# Mutating a nanobody against a Burkholderiales DUF995 protein

The target is a DUF995 domain-containing protein from Burkholderiales.

Target sequence: MVMKTSMLLTAVCVALTMSAATAQARVKPRTVTRVLIQEVGKSDDEDLREGCKTFRVSRNDVARFFLKAYPVPAKIGAHDRYSPCHAKGVVEFSDNTRGHWKISSGGTGTLYWDTGDVVTLFYPGYTWRDPFECTYGLSDQGEC

Starting nanobody, numbered sequentially along its chain: EVQLVESGGGLVQAGGSLRLSCVASGITSSLNVLAWYRQPPGNERDWVATIFGGNTFYADSVKGRFTVSRDNAKNTLYLQMNSLEPEDTATYYCWDFDRSIWGQGTLVTVSS

Structure prediction before any mutation:
Amino acid sequence: MVMKTSMLLTAVCVALTMSAATAQARVKPRTVTRVLIQEVGKSDDEDLREGCKTFRVSRNDVARFFLKAYPVPAKIGAHDRYSPCHAKGVVEFSDNTRGHWKISSGGTGTLYWDTGDVVTLFYPGYTWRDPFECTYGLSDQGEC
Amino acid sequence: EVQLVESGGGLVQAGGSLRLSCVASGITSSLNVLAWYRQPPGNERDWVATIFGGNTFYADSVKGRFTVSRDNAKNTLYLQMNSLEPEDTATYYCWDFDRSIWGQGTLVTVSS
Repeated sequence: MVMKTSMLLTAVCVALTMSAATAQARVKPRTVTRVLIQEVGKSDDEDLREGCKTFRVSRNDVARFFLKAYPVPAKIGAHDRYSPCHAKGVVEFSDNTRGHWKISSGGTGTLYWDTGDVVTLFYPGYTWRDPFECTYGLSDQGEC
Repeated sequence: EVQLVESGGGLVQAGGSLRLSCVASGITSSLNVLAWYRQPPGNERDWVATIFGGNTFYADSVKGRFTVSRDNAKNTLYLQMNSLEPEDTATYYCWDFDRSIWGQGTLVTVSS
């Protein structure tokens, strides 16, 4: 009587766990399907606006950012990786999710999802020029 | 097919206010990314503001003076423009991100 009851409970738990694992194994990575650039070469600091006019990102730069960047605490963008220049726009992914973004010239960015969720991202491999990289000590290769 | 129609433009003195409307008609989705752009005389279109989910985003030149909002029941996008300056003189267009369509525009003239 006890052994039969224990076997039934074990079989149910195993079936539930196998179903969950199978579903997770088939998730495809999403890709960037659309990029809109709304502003480039801007700064929140009025004194730095002129110097920021040379900061530009291409649609490919933005697509690569959202493909390669990883989530970080907001303080990384505000302090550790701060740079004064930014661009703004919209991004759409292959699953039809969308976000409004602000990318800093120092390789950080903020993504505002259409759901209202917000994430801070960092892509240290950016290839665009940061006009203020030397001023804020962001050169990883000693170019300054 | 979706059509966008702007209205509410006109002549206003510097320091004044206007409220622009953009009415969307036709088959619309429940989620839209809608924006205002403006084209000053003899210049290219510049981004002004975006409404996106529950969030609003503004160009630096209009931040604090302009407010974008929408009424989903009326399929209408609004732009409240306060403290208008002569540099705000432009044709104002609304834009639908999902469909890549523009309205016909409404002219705003700000006199000094």

All structures and binding effects described here are computed, not measured.

## Asn55 to Ser

Asn55, in the binder's CDR2, only grazes Trp113 and Gly116 of the target. It is through Asn55 to Ser that the binder is modified, and its predicted affinity falls. The mutant has no reliable placement on the target, a result that such faint contacts do little to explain. The starting design remains the template for further mutations.

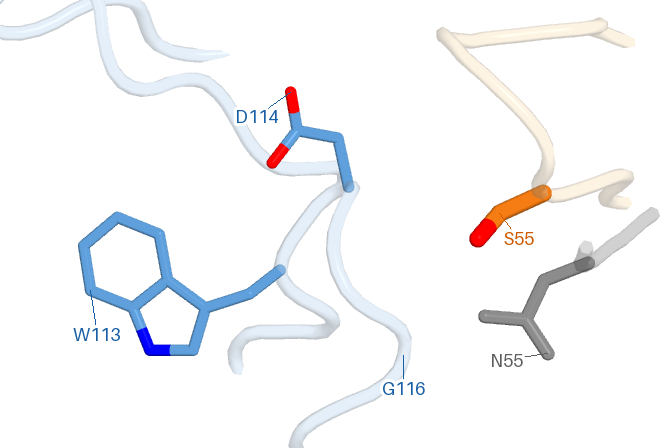
Asn55 to Ser beside target Trp113, Asp114 and Gly116, with the old side chain gray, the new one orange and target residues blue. Only one of the repeated predictions is pictured each time, with dashes for its possible hydrogen bonds; the discussion ignores those that don't recur across predictions.

## Leu31 to Thr

Leu31, in CDR1, makes no lasting contact with the target. When Leu31 to Thr is modeled, the stability of the complex is about the same. Thr31 gains a backbone hydrogen bond to target Arg98, while binder Val33 loses its packing against that arginine. The gain and loss may cancel, and the template keeps leucine.

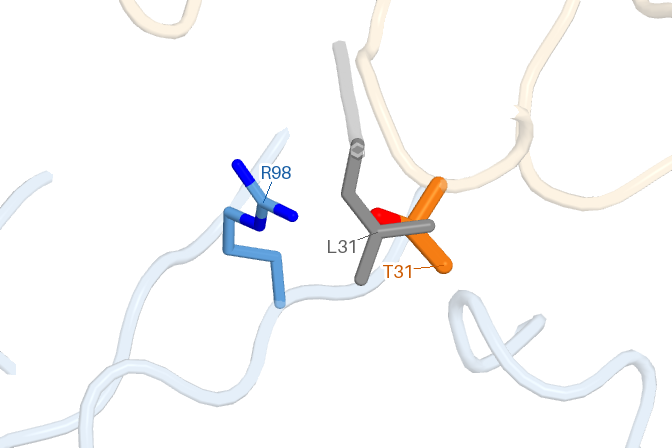
Leu31 to Thr near target Arg98.

## Gly54 to Lys and Asp98 to Pro

Gly54, in CDR2, has no persistent contact. The binder's Asp98, in CDR3, forms a salt bridge with target Arg98 and lies near the like charge of target Glu92. Consider Gly54 to Lys with Asp98 to Pro, a pair that tends to worsen predicted binding.

No dependable binding geometry emerges. Proline cannot form the salt bridge, and both mutations restrict the backbone, so either could be responsible. Neither is kept.

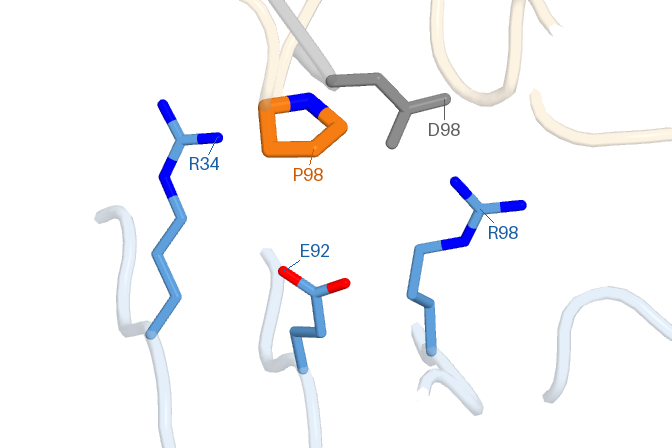
Asp98 to Pro overlaid on the template's pose, with target Arg34, Glu92 and Arg98.

## Phe52 to Tyr

Phe52, in CDR2, rests against target Gly99, His100, Trp113 and Asp114. With Phe52 to Tyr, the binder's computed affinity drops, and its position on the target becomes uncertain. Tyrosine adds only a hydroxyl, which suggests that this site lacks either the room or a hydrogen-bonding partner for it. Phenylalanine stays.

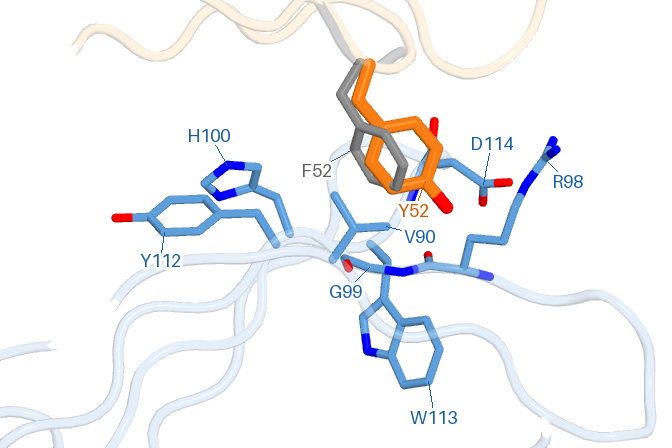
Phe52 to Tyr overlaid on the template's pose, with target residues including Gly99, His100, Trp113 and Asp114.

## Phe52 to His

Phe52 to His places a smaller, more polar ring at the same site by target Gly99 and His100. When it is modeled, the complex is destabilized and has no well-defined arrangement. As with tyrosine, the likely cost is placing polar atoms where a nonpolar side chain packs well. The template is unchanged.

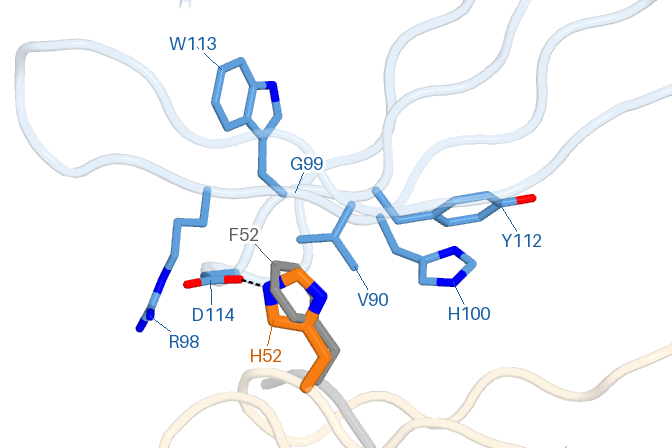
Phe52 to His among target residues including Val90, Gly99, His100 and Asp114.

## Thr50 to Lys and Phe97 to Leu

Thr50, in CDR2, hydrogen-bonds to target Gln38 and leans against His100. Phe97, in CDR3, contacts target Arg34, Leu36, Val90, Glu92 and Arg98, and its backbone hydrogen-bonds to Arg34. Consider Thr50 to Lys with Phe97 to Leu, which together are expected to weaken binding.

The mutant cannot be placed with confidence. Lysine may be too long for threonine's space, and leucine may cover too little of the ring's broad patch, but their effects cannot be separated. Both are discarded.

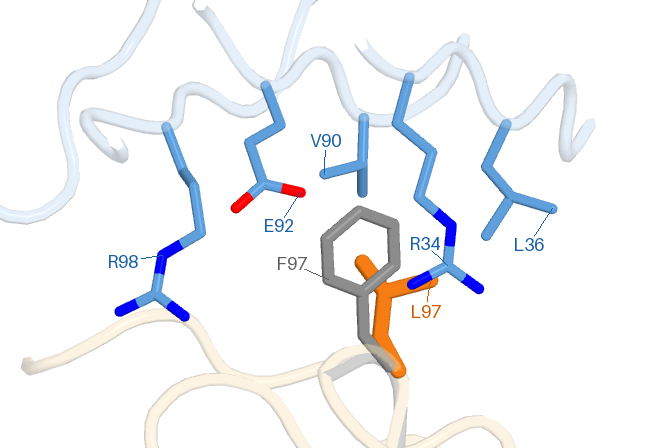
Phe97 to Leu overlaid on the template's pose, with target Arg34, Leu36, Val90, Glu92 and Arg98.

## Thr50 to His

Thr50 to His alters only the residue that meets target Gln38 and His100. Through this mutation the predicted affinity declines, and the binding mode is left unresolved. Histidine can form hydrogen bonds, but its bulkier ring probably cannot reproduce the short reach of threonine's hydroxyl. The template retains Thr50.

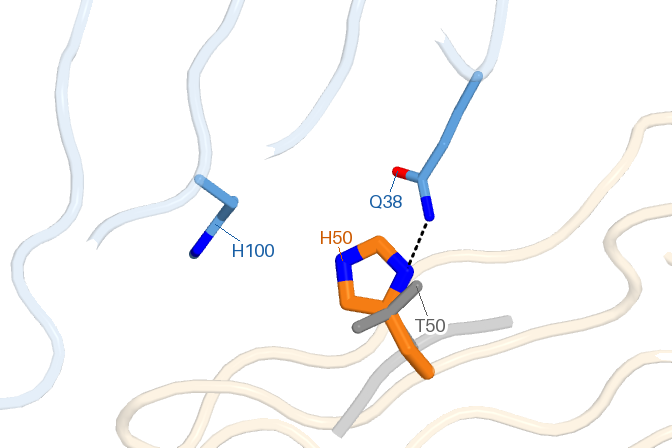
Thr50 to His with target Gln38 and His100.

## Phe52 to Met and Asn55 to Arg

Phe52 lies against the target around Gly99 and His100, while Asn55 brushes Trp113 and Gly116. When Phe52 to Met and Asn55 to Arg are modeled together, the complex is greatly stabilized.

Met52 keeps the contacts with target Gly99, His100 and Asp114, gives up Trp113, and adds Val90 and Arg98. Arg55 lies along target Tyr112 and hydrogen-bonds to the backbone of Gly116. Methionine is largely nonpolar but flexible, so it may fit the surface better than a rigid ring. Arginine has the length to pack against an aromatic side chain while donating a hydrogen bond.

Neither mutation is tested alone, so the credit belongs to the pair. This mutant becomes the template.

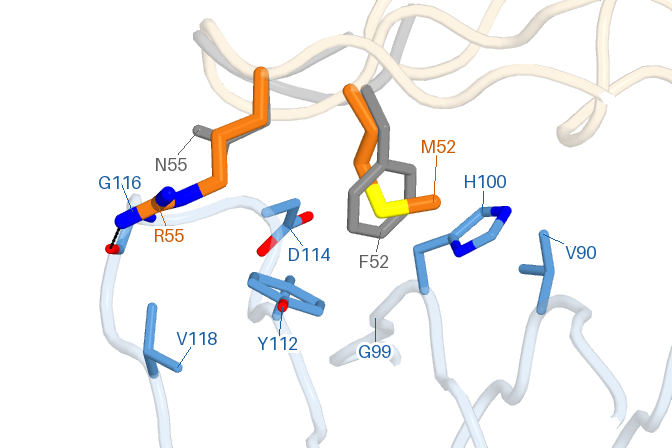
Phe52 to Met and Asn55 to Arg, with target residues including Val90, His100, Tyr112, Asp114 and Gly116.

## Ala59 to Glu

Ala59, in CDR2, makes only marginal contact with target Glu39. Consider Ala59 to Glu, which tends to weaken binding in the model. Glu59 brings a negative charge close to Glu39, and the binder's neighboring Asp60 loses its backbone hydrogen bond to that residue. Repulsion between the carboxylates plausibly pushes this segment away. Alanine is retained.

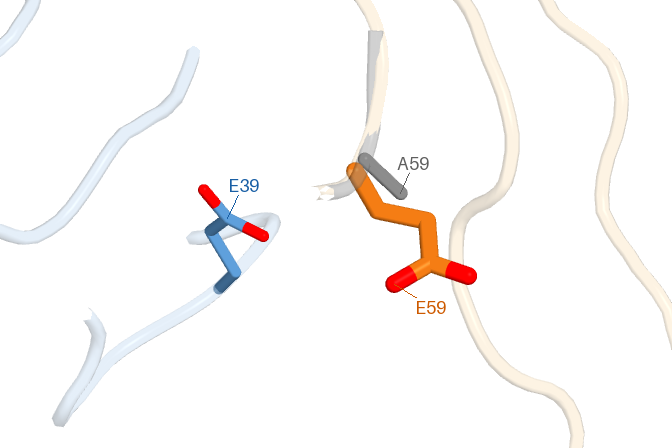
Ala59 to Glu next to target Glu39.

## Asp98 to Arg and Ser100 to Thr

In CDR3, the binder's Asp98 pairs with target Arg98, and its Ser100 hydrogen-bonds to target Arg34. It is through Asp98 to Arg and Ser100 to Thr that the template is modified, and its predicted affinity falls sharply.

No credible docking arrangement remains. The charge reversal would set arginine against arginine, a likely penalty despite the nearby target Glu92. Threonine keeps a hydroxyl, but its added methyl could also interfere. Neither mutation is carried forward.

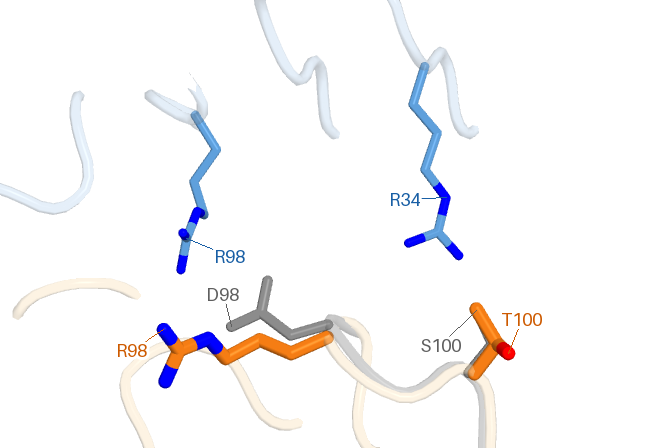
Asp98 to Arg and Ser100 to Thr overlaid on the template's pose, with target Arg34 and Arg98.

## Met52 to Pro and Phe97 to Leu

Met52 touches target Val90, Arg98, Gly99, His100 and Asp114, and Phe97 now covers Arg34, Leu36, Val90 and Glu92. When Met52 to Pro and Phe97 to Leu are modeled, the complex is strongly destabilized and its geometry is uncertain. Proline lacks methionine's reach and may distort CDR2, while leucine offers less surface than phenylalanine. Either or both could account for the loss, and the template stands.

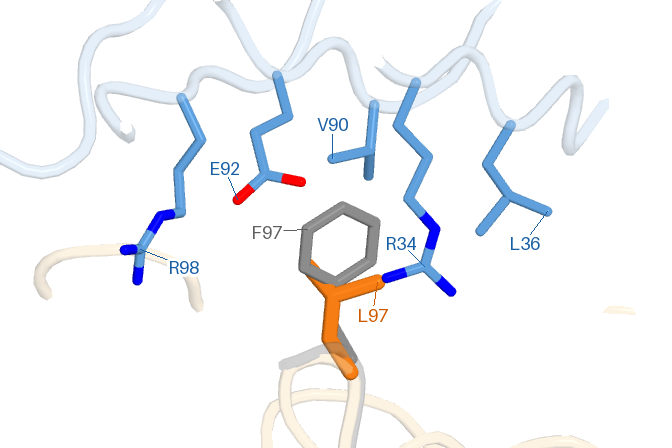
Phe97 to Leu overlaid on the template's pose, with target residues including Arg34, Leu36 and Val90.

## Phe57 to Leu

Phe57, in CDR2, sits against target His100 and Tyr112. Consider Phe57 to Leu, which is predicted to impair binding severely. The mutant finds no convincing position on the target. Since leucine is also hydrophobic, the result suggests that these two target rings call for the size or flat face of an aromatic partner. Phe57 stays.

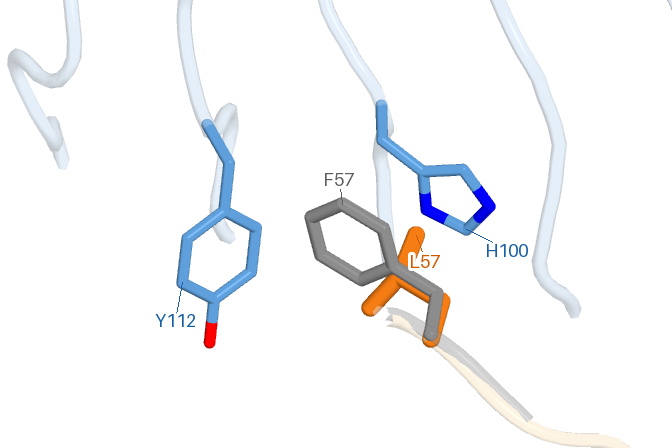
Phe57 to Leu overlaid on the template's pose, with target His100 and Tyr112.

## Phe57 to Met and Phe97 to Leu

Phe57 to Met and Phe97 to Leu replace the rings that meet target His100 and Tyr112 on one side and the patch around Leu36 and Val90 on the other. With these mutations, computed affinity drops steeply, and no binding mode is well supported. Flexible methionine may be a poor substitute for the ring at 57, although Leu97 clouds that reading. Both phenylalanines are kept.

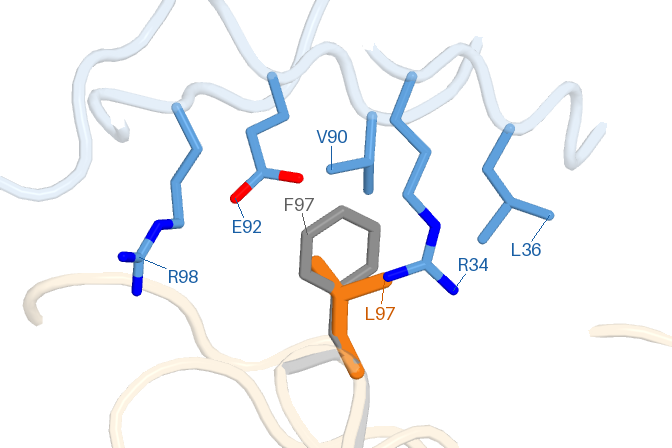
Phe97 to Leu overlaid on the template's pose, among target Arg34, Leu36, Val90, Glu92 and Arg98.

## Ala59 to Tyr and Phe97 to Tyr

Ala59 sits at the fringe of target Glu39, and Phe97 spans the patch from Arg34 to Glu92. When Ala59 to Tyr and Phe97 to Tyr are modeled, the complex is much less stable and cannot be reliably assembled. A large ring at 59 might crowd Glu39, or a hydroxyl at 97 might be buried without a partner. The pair does not distinguish these possibilities, and it is set aside.

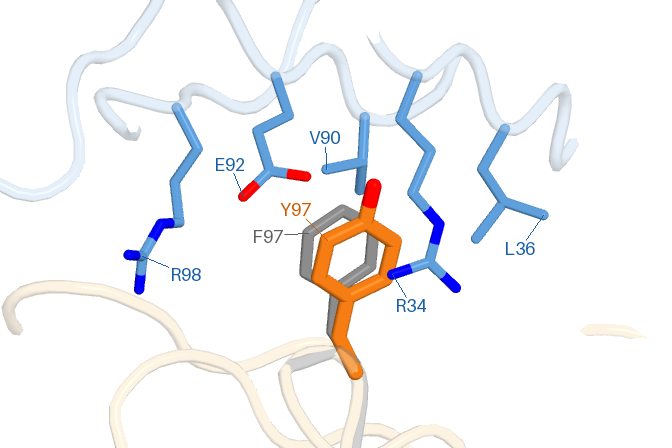
Phe97 to Tyr overlaid on the template's pose, with target Arg34, Leu36, Val90, Glu92 and Arg98.

## Phe57 to Asn

Consider Phe57 to Asn, which puts a small amide in place of the ring facing target His100 and Tyr112. Predicted binding is far worse, and the binder's placement is unresolved. Polar asparagine thus serves no better than nonpolar leucine, which again points to the aromatic ring as the important feature. The template keeps it.

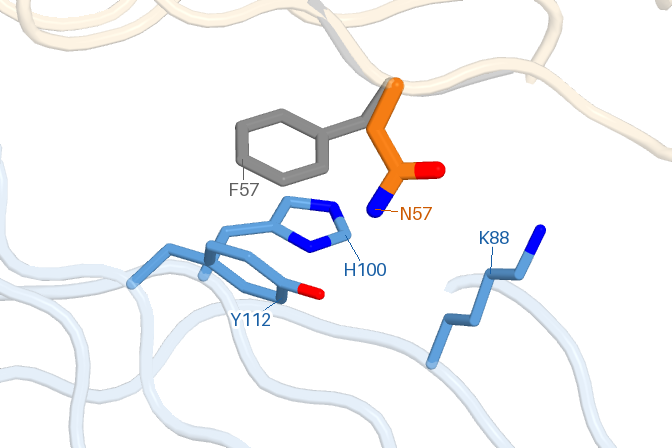
Phe57 to Asn overlaid on the template's pose, with target Lys88, His100 and Tyr112.

## Thr50 to Arg and Tyr58 to His

Thr50 engages target Gln38 and His100, while Tyr58, in CDR2, hydrogen-bonds through its backbone to target Lys88. It is through Thr50 to Arg and Tyr58 to His that the binder is altered, and its expected affinity falls a long way.

The model yields no trustworthy arrangement. Crowding at 50 would fit the results with lysine and histidine there, but His58 may also contribute. Neither mutation is adopted.

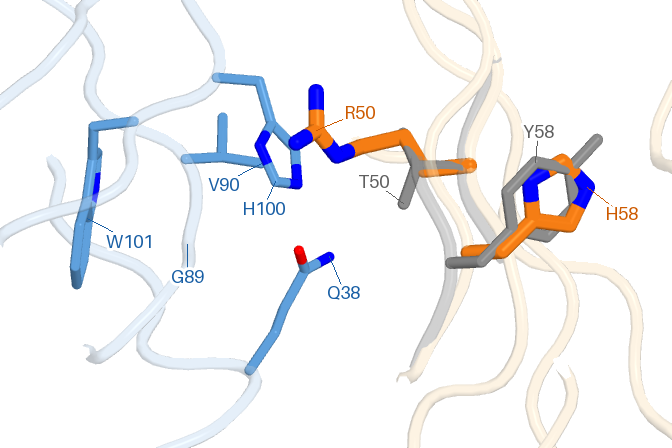
Thr50 to Arg and Tyr58 to His overlaid on the template's pose, with target residues including Gln38, Val90 and His100.

## Tyr58 to Trp

Tyr58 contacts the target only through its backbone hydrogen bond to Lys88. When Tyr58 to Trp is modeled, the complex is stabilized. Trp58 keeps that bond and adds no new target contact, while binder Val33 loses its packing against target Arg98. The contacts do not explain the gain, though the larger ring might help support CDR2 from within the binder. This mutant becomes the template.

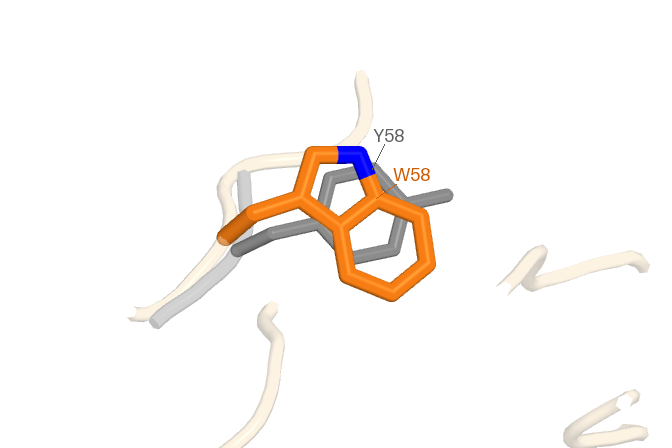
Tyr58 to Trp, with no target residue near enough to be drawn.

## What the target wants from a binder

The best design carries Phe52 to Met, Asn55 to Arg and Tyr58 to Trp. It is predicted to bind far better than the starting nanobody, with a confidently modeled interface.

Final sequence: EVQLVESGGGLVQAGGSLRLSCVASGITSSLNVLAWYRQPPGNERDWVATIMGGRTFWADSVKGRFTVSRDNAKNTLYLQMNSLEPEDTATYYCWDFDRSIWGQGTLVTVSS

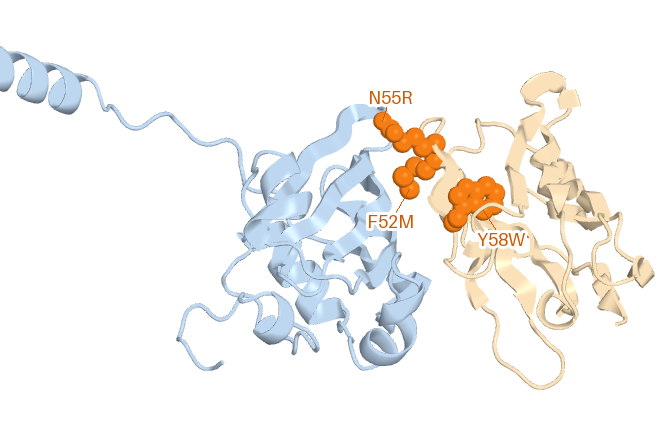
The final complex, with the target pale blue, the binder pale orange and the side chains that differ from the start as orange spheres.

The predictions favor a CDR2 fitted closely around target His100 and Tyr112. The clearest preference is for the aromatic ring of Phe57, alongside a small hydrogen-bonding Thr50 facing target Gln38. Flexible, nonpolar Met52 and long Arg55, which reaches the target's Gly116 backbone, are favored as a pair. Tryptophan is preferred at 58, for reasons that remain unclear.

In CDR3, the predictions favor keeping Phe97 on the patch around target Leu36 and Val90, Asp98 opposite target Arg98, and Ser100 by target Arg34, although these positions change only in double mutants. The other binder contacts are never varied: Trp95 meets target Leu36, framework Trp47 meets Gln38, Glu39, Lys88 and His100, and the backbone of Asp60 bonds to Glu39.

The predictions disfavor bulky residues at 50, polar rings at 52, serine at 55, nonaromatic residues at 57 and a negative charge at 59 beside target Glu39. More tentatively, they argue against proline at 52 or 98 and a positive charge facing target Arg98.